The target is a thioesterase domain-containing protein from a Marinimicrobia bacterium.

Target sequence: MKSKYSNRNDFDFWSKISTRWIDMDGLRHINHAAYLSYMETARLNFFKDLGYGMHRWDQEISTILVSMKVEYLEQAIHPAHFDVGQRISRVGNKSFDILTAIFKEGENAPVLQAKFIMVTYDYRNNRSIPVPENFQEHCIIS

Starting binder sequence: SKTYTVELTVRAPIREQAEVLRLLENAIANARSLLSLGLRVRIRPDKATITLEFSSEEAARKVEKKLKELFSRFDIEVRLRS

Predicted starting complex, target first:
């Protein structure tokens, strides 16, 4: 079966993240929980670029993670410098998908790939709400 | 080979989603060297389901124990399967 590994060309937003010593596990590899944090940071950076920084999300509209699927493909050792690629791959009425992959700087094979399904949510009224229109402008269906 | 799956169901309202995810990250971090081929999380209004896949039974059992400890204040179900 053909490998379904992400390609750098699949992504249109990028965050750079460097590892810390504390991120290592007992086998000197980057802890898998650390990758979740890197992707969260990257996702917040992406939302900020879309005009939805933390202050704005906390006050009016936020997102809820509905589904996360993570595939750990290759291990890394500190120190490492990661390129985290992201793309909005689907926009529904009240939900959208973000494809994510993590690459070591200078390498084309990902160490991790993931899909996040998010719901736009109004915490004040406890209900899902339509996805902002500008998210649709950034959607690339492949 | 053989994979080992830990399934966790946490019954909690959606407003506790951030805490549930924080506890999951804590469990993974404290197990450290023992993760994992994959992770899946699905969040519903009244529950979250978390599936972790391991290549080692020892890793799966250690994470299972840690999840039970960290989620003790929640209504949970945890299963280990192979």
């Amino acid at each position: 079966m053909k490998s379904k590994y992400s390609n750098r060309n699949d992504f249109d937003f990028w965050s750079k993240i460097s590892t810390r010593w504390i991120d290592m596990d007992g086998l000197r590899h980057i802890n898998h929980a650390a990758y979740l944090s890197y992707m969260e940071t990257a996702r917040l950076n992406f939302f900020k670029d879309l005009g939805y920084g933390m202050h704005r999300w906390d006050q009016e509209i936020s997102t809820i993670l509905v589904s996360m699927k993570v595939e750990y493909l290759e291990q890394a050792i500190h120190p490492a410098h990661f390129d985290v690629g992201q793309r909005i791959s689907r926009v529904g009425n009240k939900s959208f998908d973000i494809l994510t992959a993590i690459f070591k700087e200078g390498e084309n094979a990902p160490v991790l790939q993931a899909k996040f399904i998010m719901v736009t949510y109004d915490y004040r009224n406890n209900r899902s709400i339509p996805v902002p229109e500008n998210f649709q402008e950034h959607c690339i269906i492949s | 080979s053989k994979t080992y799956t830990v399934e966790l169901t946490v019954r909690a309202p959606i407003r506790e989603q951030a805490e549930v995810l924080r506890l999951l990250e804590n469990a993974i971090a404290n197990a450290r060297s023992l993760l994992s081929l994959g992770l899946r999380v699905r969040i519903r209004p009244d529950k979250a389901t978390i599936t972790l896949e391991f290549s080692s039974e020892e890793a799966a059992r250690k994470v299972e124990k840690k999840l039970k400890e960290l989620f003790s204040r929640f209504d949970i179900e945890v299963r280990l399967r192979s």

All structures and outcomes here are computed, not measured in an experiment.

How does a mutant of the starting binder with L21V, L37D, L39I and R40F fare?

Prediction: It is a poorer predicted binder, so the start remains the working design. Position 39 keeps its backbone hydrogen bond to target V70, but isoleucine loses leucine's packing against target L36 and V70. V21 also gives up a light touch on target L65. Lost hydrophobic contact may be the cost.

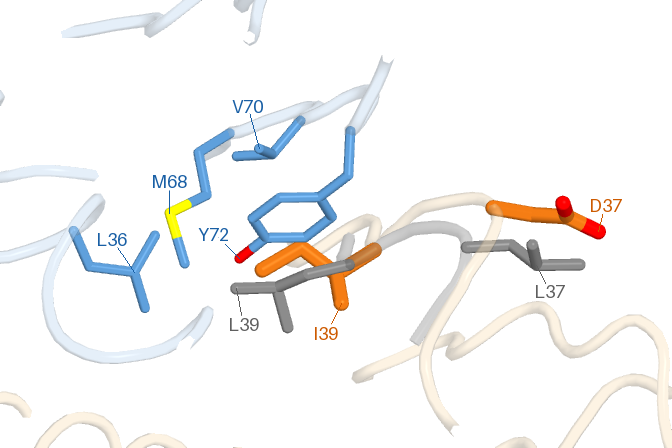
Binder L39I and L37D near target L36, M68, V70 and Y72, with old side chains gray, new ones orange and target residues blue. Dashes in these pictures mark polar contacts in a single prediction; the text counts only contacts that most of the models share.

What happens with R15P, S36D, R42D and I43A?

Prediction: The mutant is far less likely to bind, by the model, which cannot place it reliably. Binder I43 had rested against target V66 and hydrogen-bonded to its backbone. Alanine offers less surface there, though any of the substitutions could be responsible.

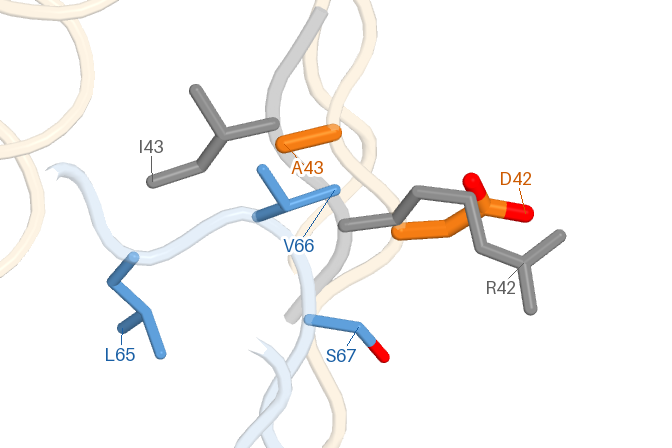
Binder I43A and R42D, overlaid on the earlier pose, near target L65, V66 and S67.

What do Q17L and V41I do together?

Prediction: They are predicted to be strongly deleterious, leaving no dependable binding position. Leucine cannot make the side-chain hydrogen bond that binder Q17 gave the backbone of target L65, and isoleucine may crowd the spot where V41 met target M68.

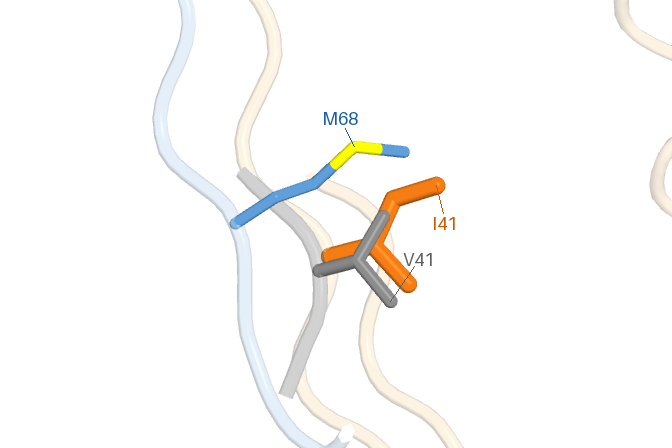
Binder V41I beside target M68.

How does the binder respond to R32T, S36A, G38D and L39I?

Prediction: The modelled interaction gets much weaker, and its geometry is uncertain. Binder R32 had lain against target D25, and L39 against target L36 and V70. L39I has now appeared in two poorer mutants, though never alone.

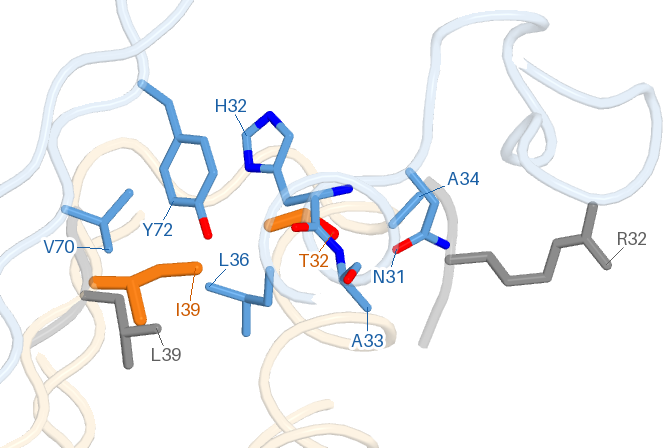
Binder L39I and R32T, overlaid on the earlier pose, near target N31–A34, L36, V70 and Y72.

What is the effect of R15Y, A29L, L35V and L37S?

Prediction: This is a much poorer predicted binder. Position 29 trades a backbone hydrogen bond to target N31 for packing on target N31 and A33, while position 35 trades packing on target H32 for a backbone hydrogen bond. These exchanges do not clearly explain so large a drop.

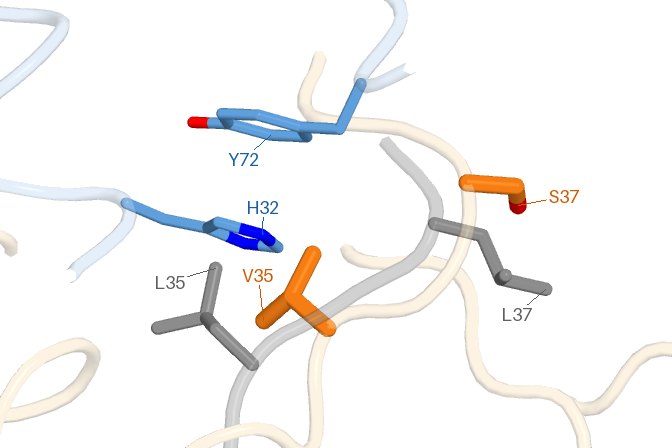
Binder L37S and L35V near target H32 and Y72.

What follows from I28M and S36P?

Prediction: The pair is predicted to be beneficial, and the mutant becomes the working design. Flexible methionine keeps isoleucine's contacts with target H32 and A33 and also reaches target Y72. Proline sits against target H32 and Y72, which serine only grazed. Both may help by covering these rings with nonpolar surface.

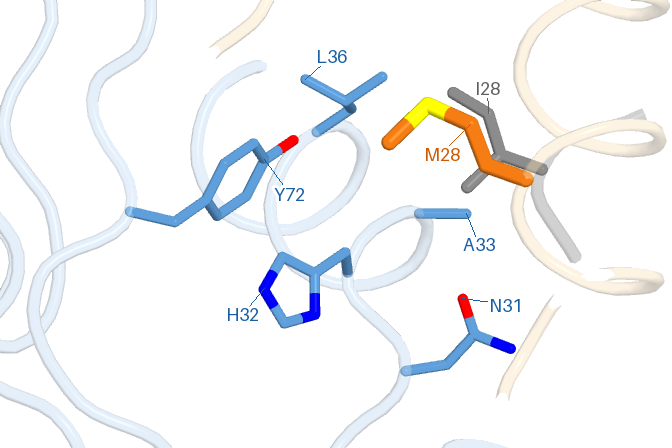
Binder I28M near target N31, H32, A33, L36 and Y72.

How do N26K and R40E change things?

Prediction: The modelled interaction gets stronger, and both are carried forward. Binder R40 held a positive charge close to target K69. Glutamate makes only light contact, but it removes that repulsion, which is the likely benefit since position 26 has no lasting contact before or after.

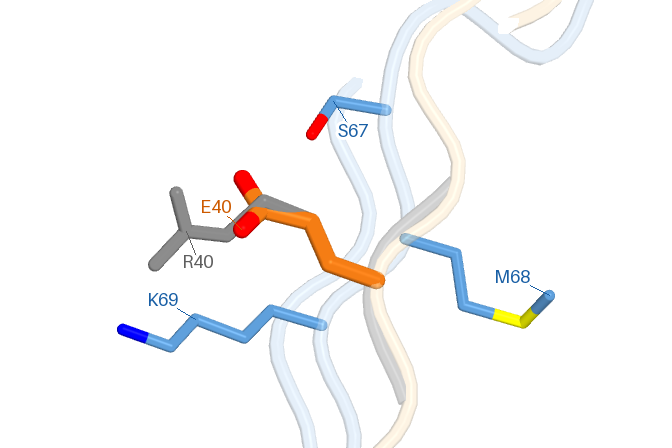
Binder R40E near target S67, M68 and K69.

What about E40D with R42A?

Prediction: The pair is predicted to be neutral, and the working design stays. Binder D40 forms a salt bridge with target K69, while A42 loses a faint contact with target S67. Perhaps removing the repulsion mattered more than pairing the charges, or the two substitutions offset each other.

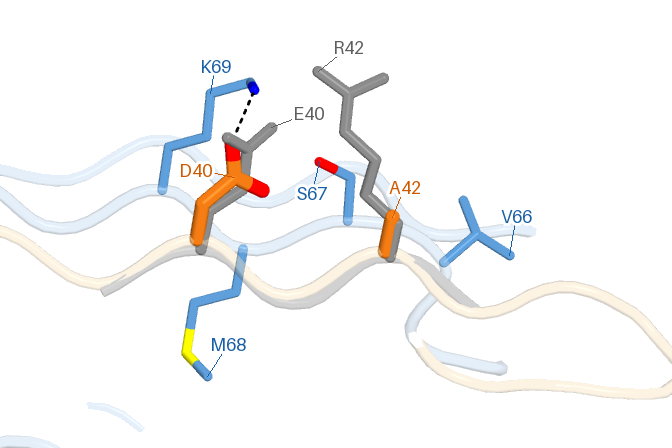
Binder E40D and R42A near target V66, S67, M68 and K69.

Where do V41F and R42L leave the binder?

Prediction: It is less likely to bind, by the model. F41 keeps valine's contacts with target M68 and adds target L65, but binder I14 comes away from target I64. The bulky ring may unsettle its neighbours, whereas L42 skims the target much as arginine did.

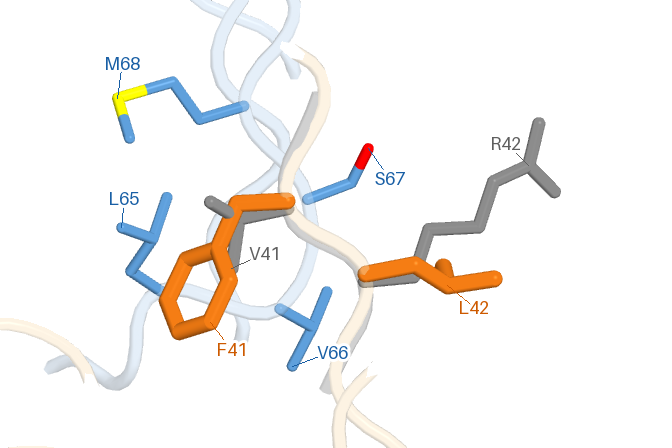
Binder V41F and R42L near target L65, V66, S67 and M68.

How does a mutant with L35M and L39Q compare?

Prediction: It is a far poorer predicted binder. M35 gains contact with target H32 and Y72, and Q39 hydrogen-bonds to target Y72. However, position 39 leaves target L36, and binder M28 leaves target A33. A polar amide probably suits this hydrophobic patch less than leucine does.

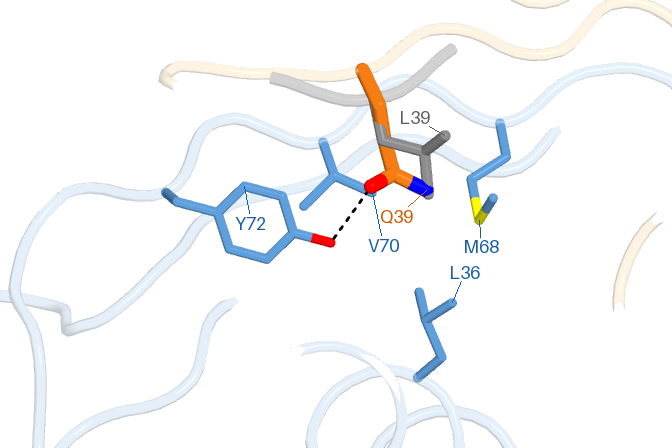
Binder L39Q near target L36, M68, V70 and Y72.

What comes of L21N and L37W?

Prediction: The modelled interaction weakens sharply. W37 keeps the backbone bond to target Y72 and reaches target M1, but N21 loses leucine's packing on target L65. Binder I14, Q17 and P36 also lose contacts, suggesting that the interface loosens broadly.

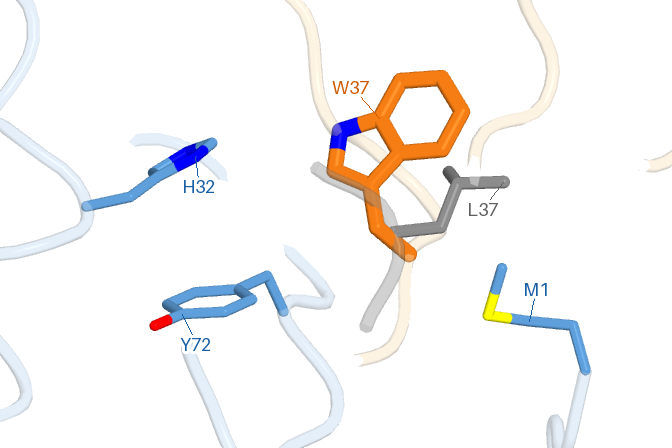
Binder L37W near target M1, H32 and Y72.

How do M28A and D75P affect the binder?

Prediction: They are predicted to be highly deleterious. Methionine lay against target H32 and A33, whereas alanine only brushes target N31 and A33, probably leaving a gap. Binder position 75 has no stable contact, though proline could disturb the fold.

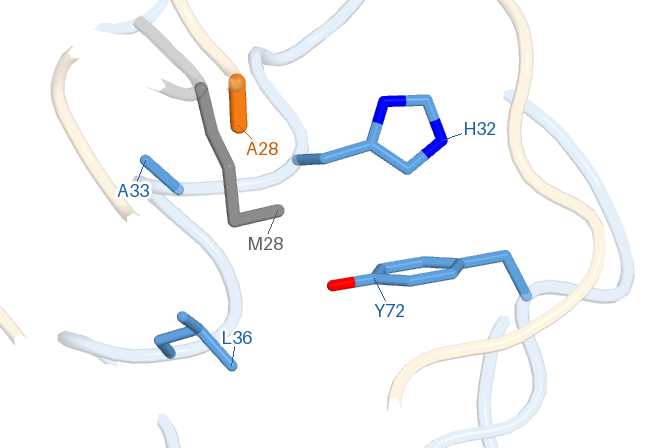
Binder M28A near target H32, A33, L36 and Y72.

What results from L35T and G38L?

Prediction: Modelled binding is about unchanged, so neither is kept. T35 replaces packing on target Q75 with a hydrogen bond and meets target Y72. L38 rests on target K69, and binder M28 gains contact with target L36. Extra contacts need not mean a better design.

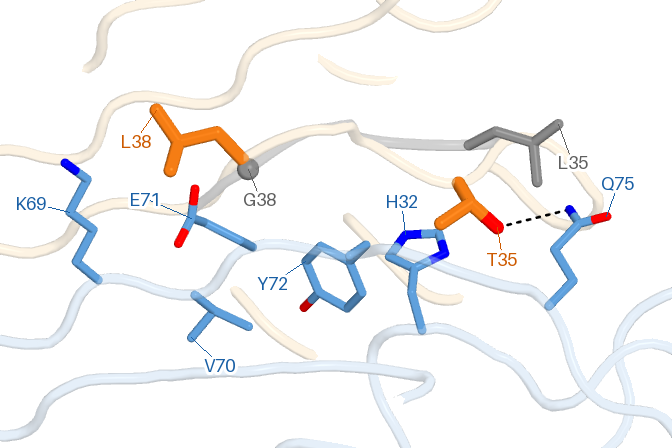
Binder L35T and G38L near target H32, K69–Y72 and Q75.

How do S33E, L35T, L39Y and V41L perform?

Prediction: The mutant is much less likely to bind, by the model. Y39 spreads over target M68, V70 and Y72 but loses target L36, and E33 loses serine's contact with target L27. L41 still meets target M68. Binder M28 again leaves target A33, as it did with L39Q, which casts suspicion on position 39.

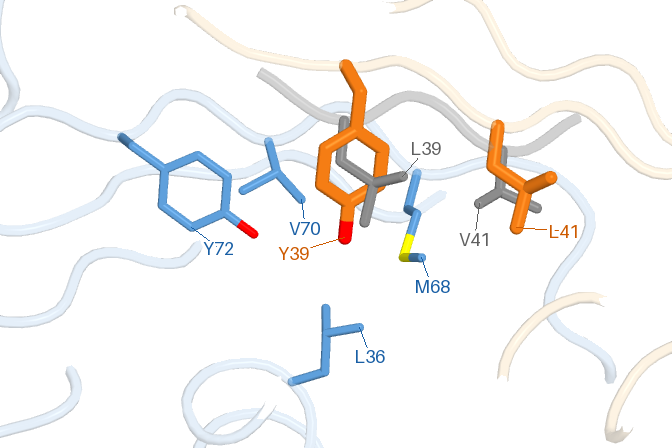
Binder L39Y and V41L near target L36, M68, V70 and Y72.

What happens with I14E and V41T?

Prediction: The modelled interaction gets far weaker. T41 adds hydrogen bonds to target S67 and M68, but charged E14 abandons the hydrophobic contact with target I64. Binder Q17 and E25 lose their holds on target L65 and L36, so the binder's helix may have lost an anchor.

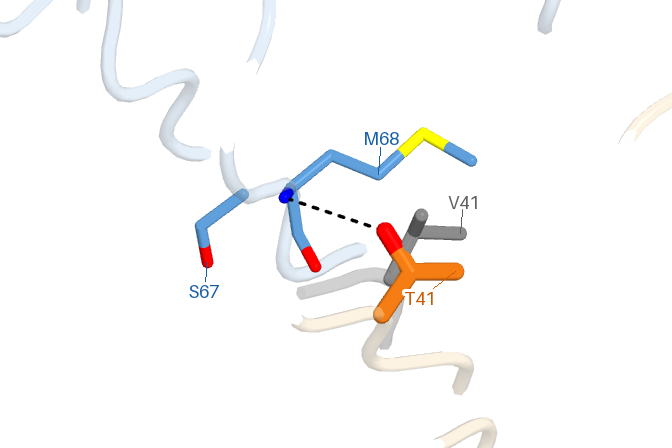
Binder V41T near target S67 and M68.

What do E16T, A31T, I43F and L80E do?

Prediction: They give a better predicted binder, which becomes the working design. Only position 43 touches the target steadily. Phenylalanine keeps the packing on target L65 and the backbone bond to target V66, but loses packing on V66. The contacts do not explain the gain.

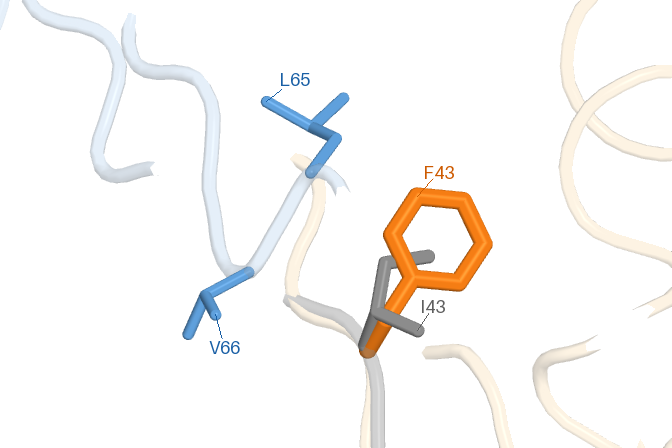
Binder I43F near target L65 and V66.

How does the binder take G38M and V41N?

Prediction: The pair is predicted to be deleterious. M38 reaches target K69, and N41 stays on target M68 while adding a backbone bond to target S67. Yet binder E25 and A29 lose hydrogen bonds to target S37 and N31. Polar asparagine may suit the neighbouring methionine less than valine does.

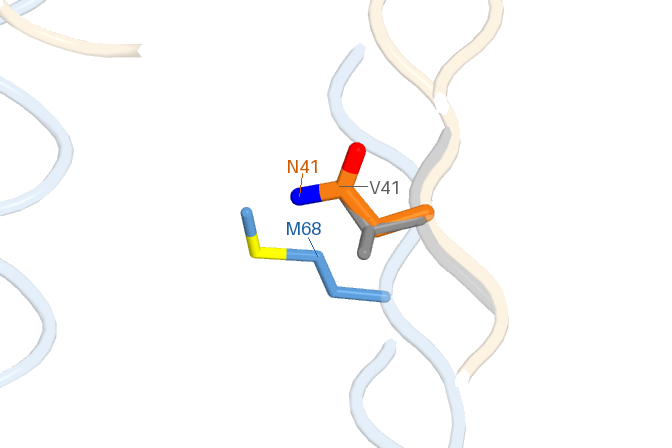
Binder V41N beside target M68.

What is the outcome of L21Q, M28H, E40I and R42Y?

Prediction: This is a poorer predicted binder, and it sits differently on the target. Q21 hydrogen-bonds to the backbone of target A33 and S37, and H28 to target H32. I40 and Y42 lie on target K69 and S67. The new bonds apparently fail to repay what binder I14, Q17 and E25 lose at target I64, L65 and L36.

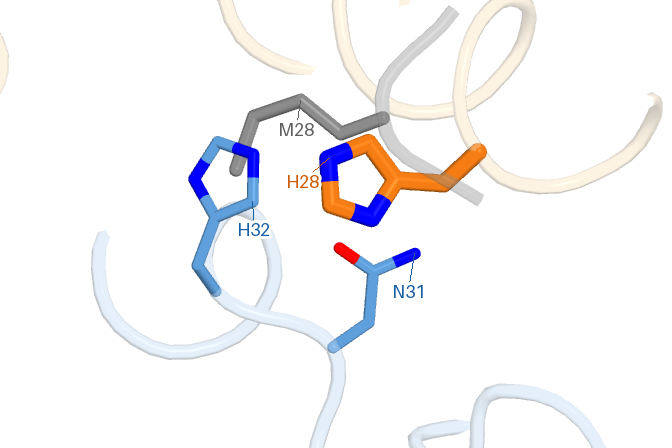
Binder M28H near target N31 and H32, with the old binder overlaid on the new pose.

The best design combines E16T, N26K, I28M, A31T, S36P, R40E, I43F and L80E. It is a far better predicted binder than the start, with a confidently modelled interface.

Final binder sequence: SKTYTVELTVRAPIRTQAEVLRLLEKAMANTRSLLPLGLEVRFRPDKATITLEFSSEEAARKVEKKLKELFSRFDIEVRERS

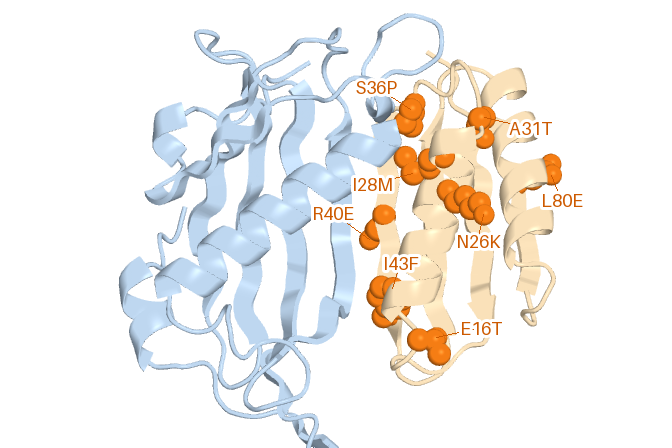
The final complex, with the target pale blue, the binder pale orange and side chains that differ from the start as orange spheres.

The predictions favor a binder strand whose positions 37, 39, 41 and 43 pair through the backbone with target Y72, V70, M68 and V66. Along it they favor leucine at 39 against target L36, compact valine at 41 against target M68, a large hydrophobic residue at 43 by target L65, and an acidic residue at 40 by target K69. Elsewhere they favor binder M28 and P36 around target H32, A33 and Y72, I14 on target I64, Q17 bonded to the backbone of target L65, and leucine at 21.

They disfavor a positive charge at binder position 40, a small side chain at 28, and polar residues at 14 or 21. Every mutant that replaced binder L39 or V41 ranked lower, even with new hydrogen bonds. Because substitutions always came in groups, these preferences for single positions remain inferences.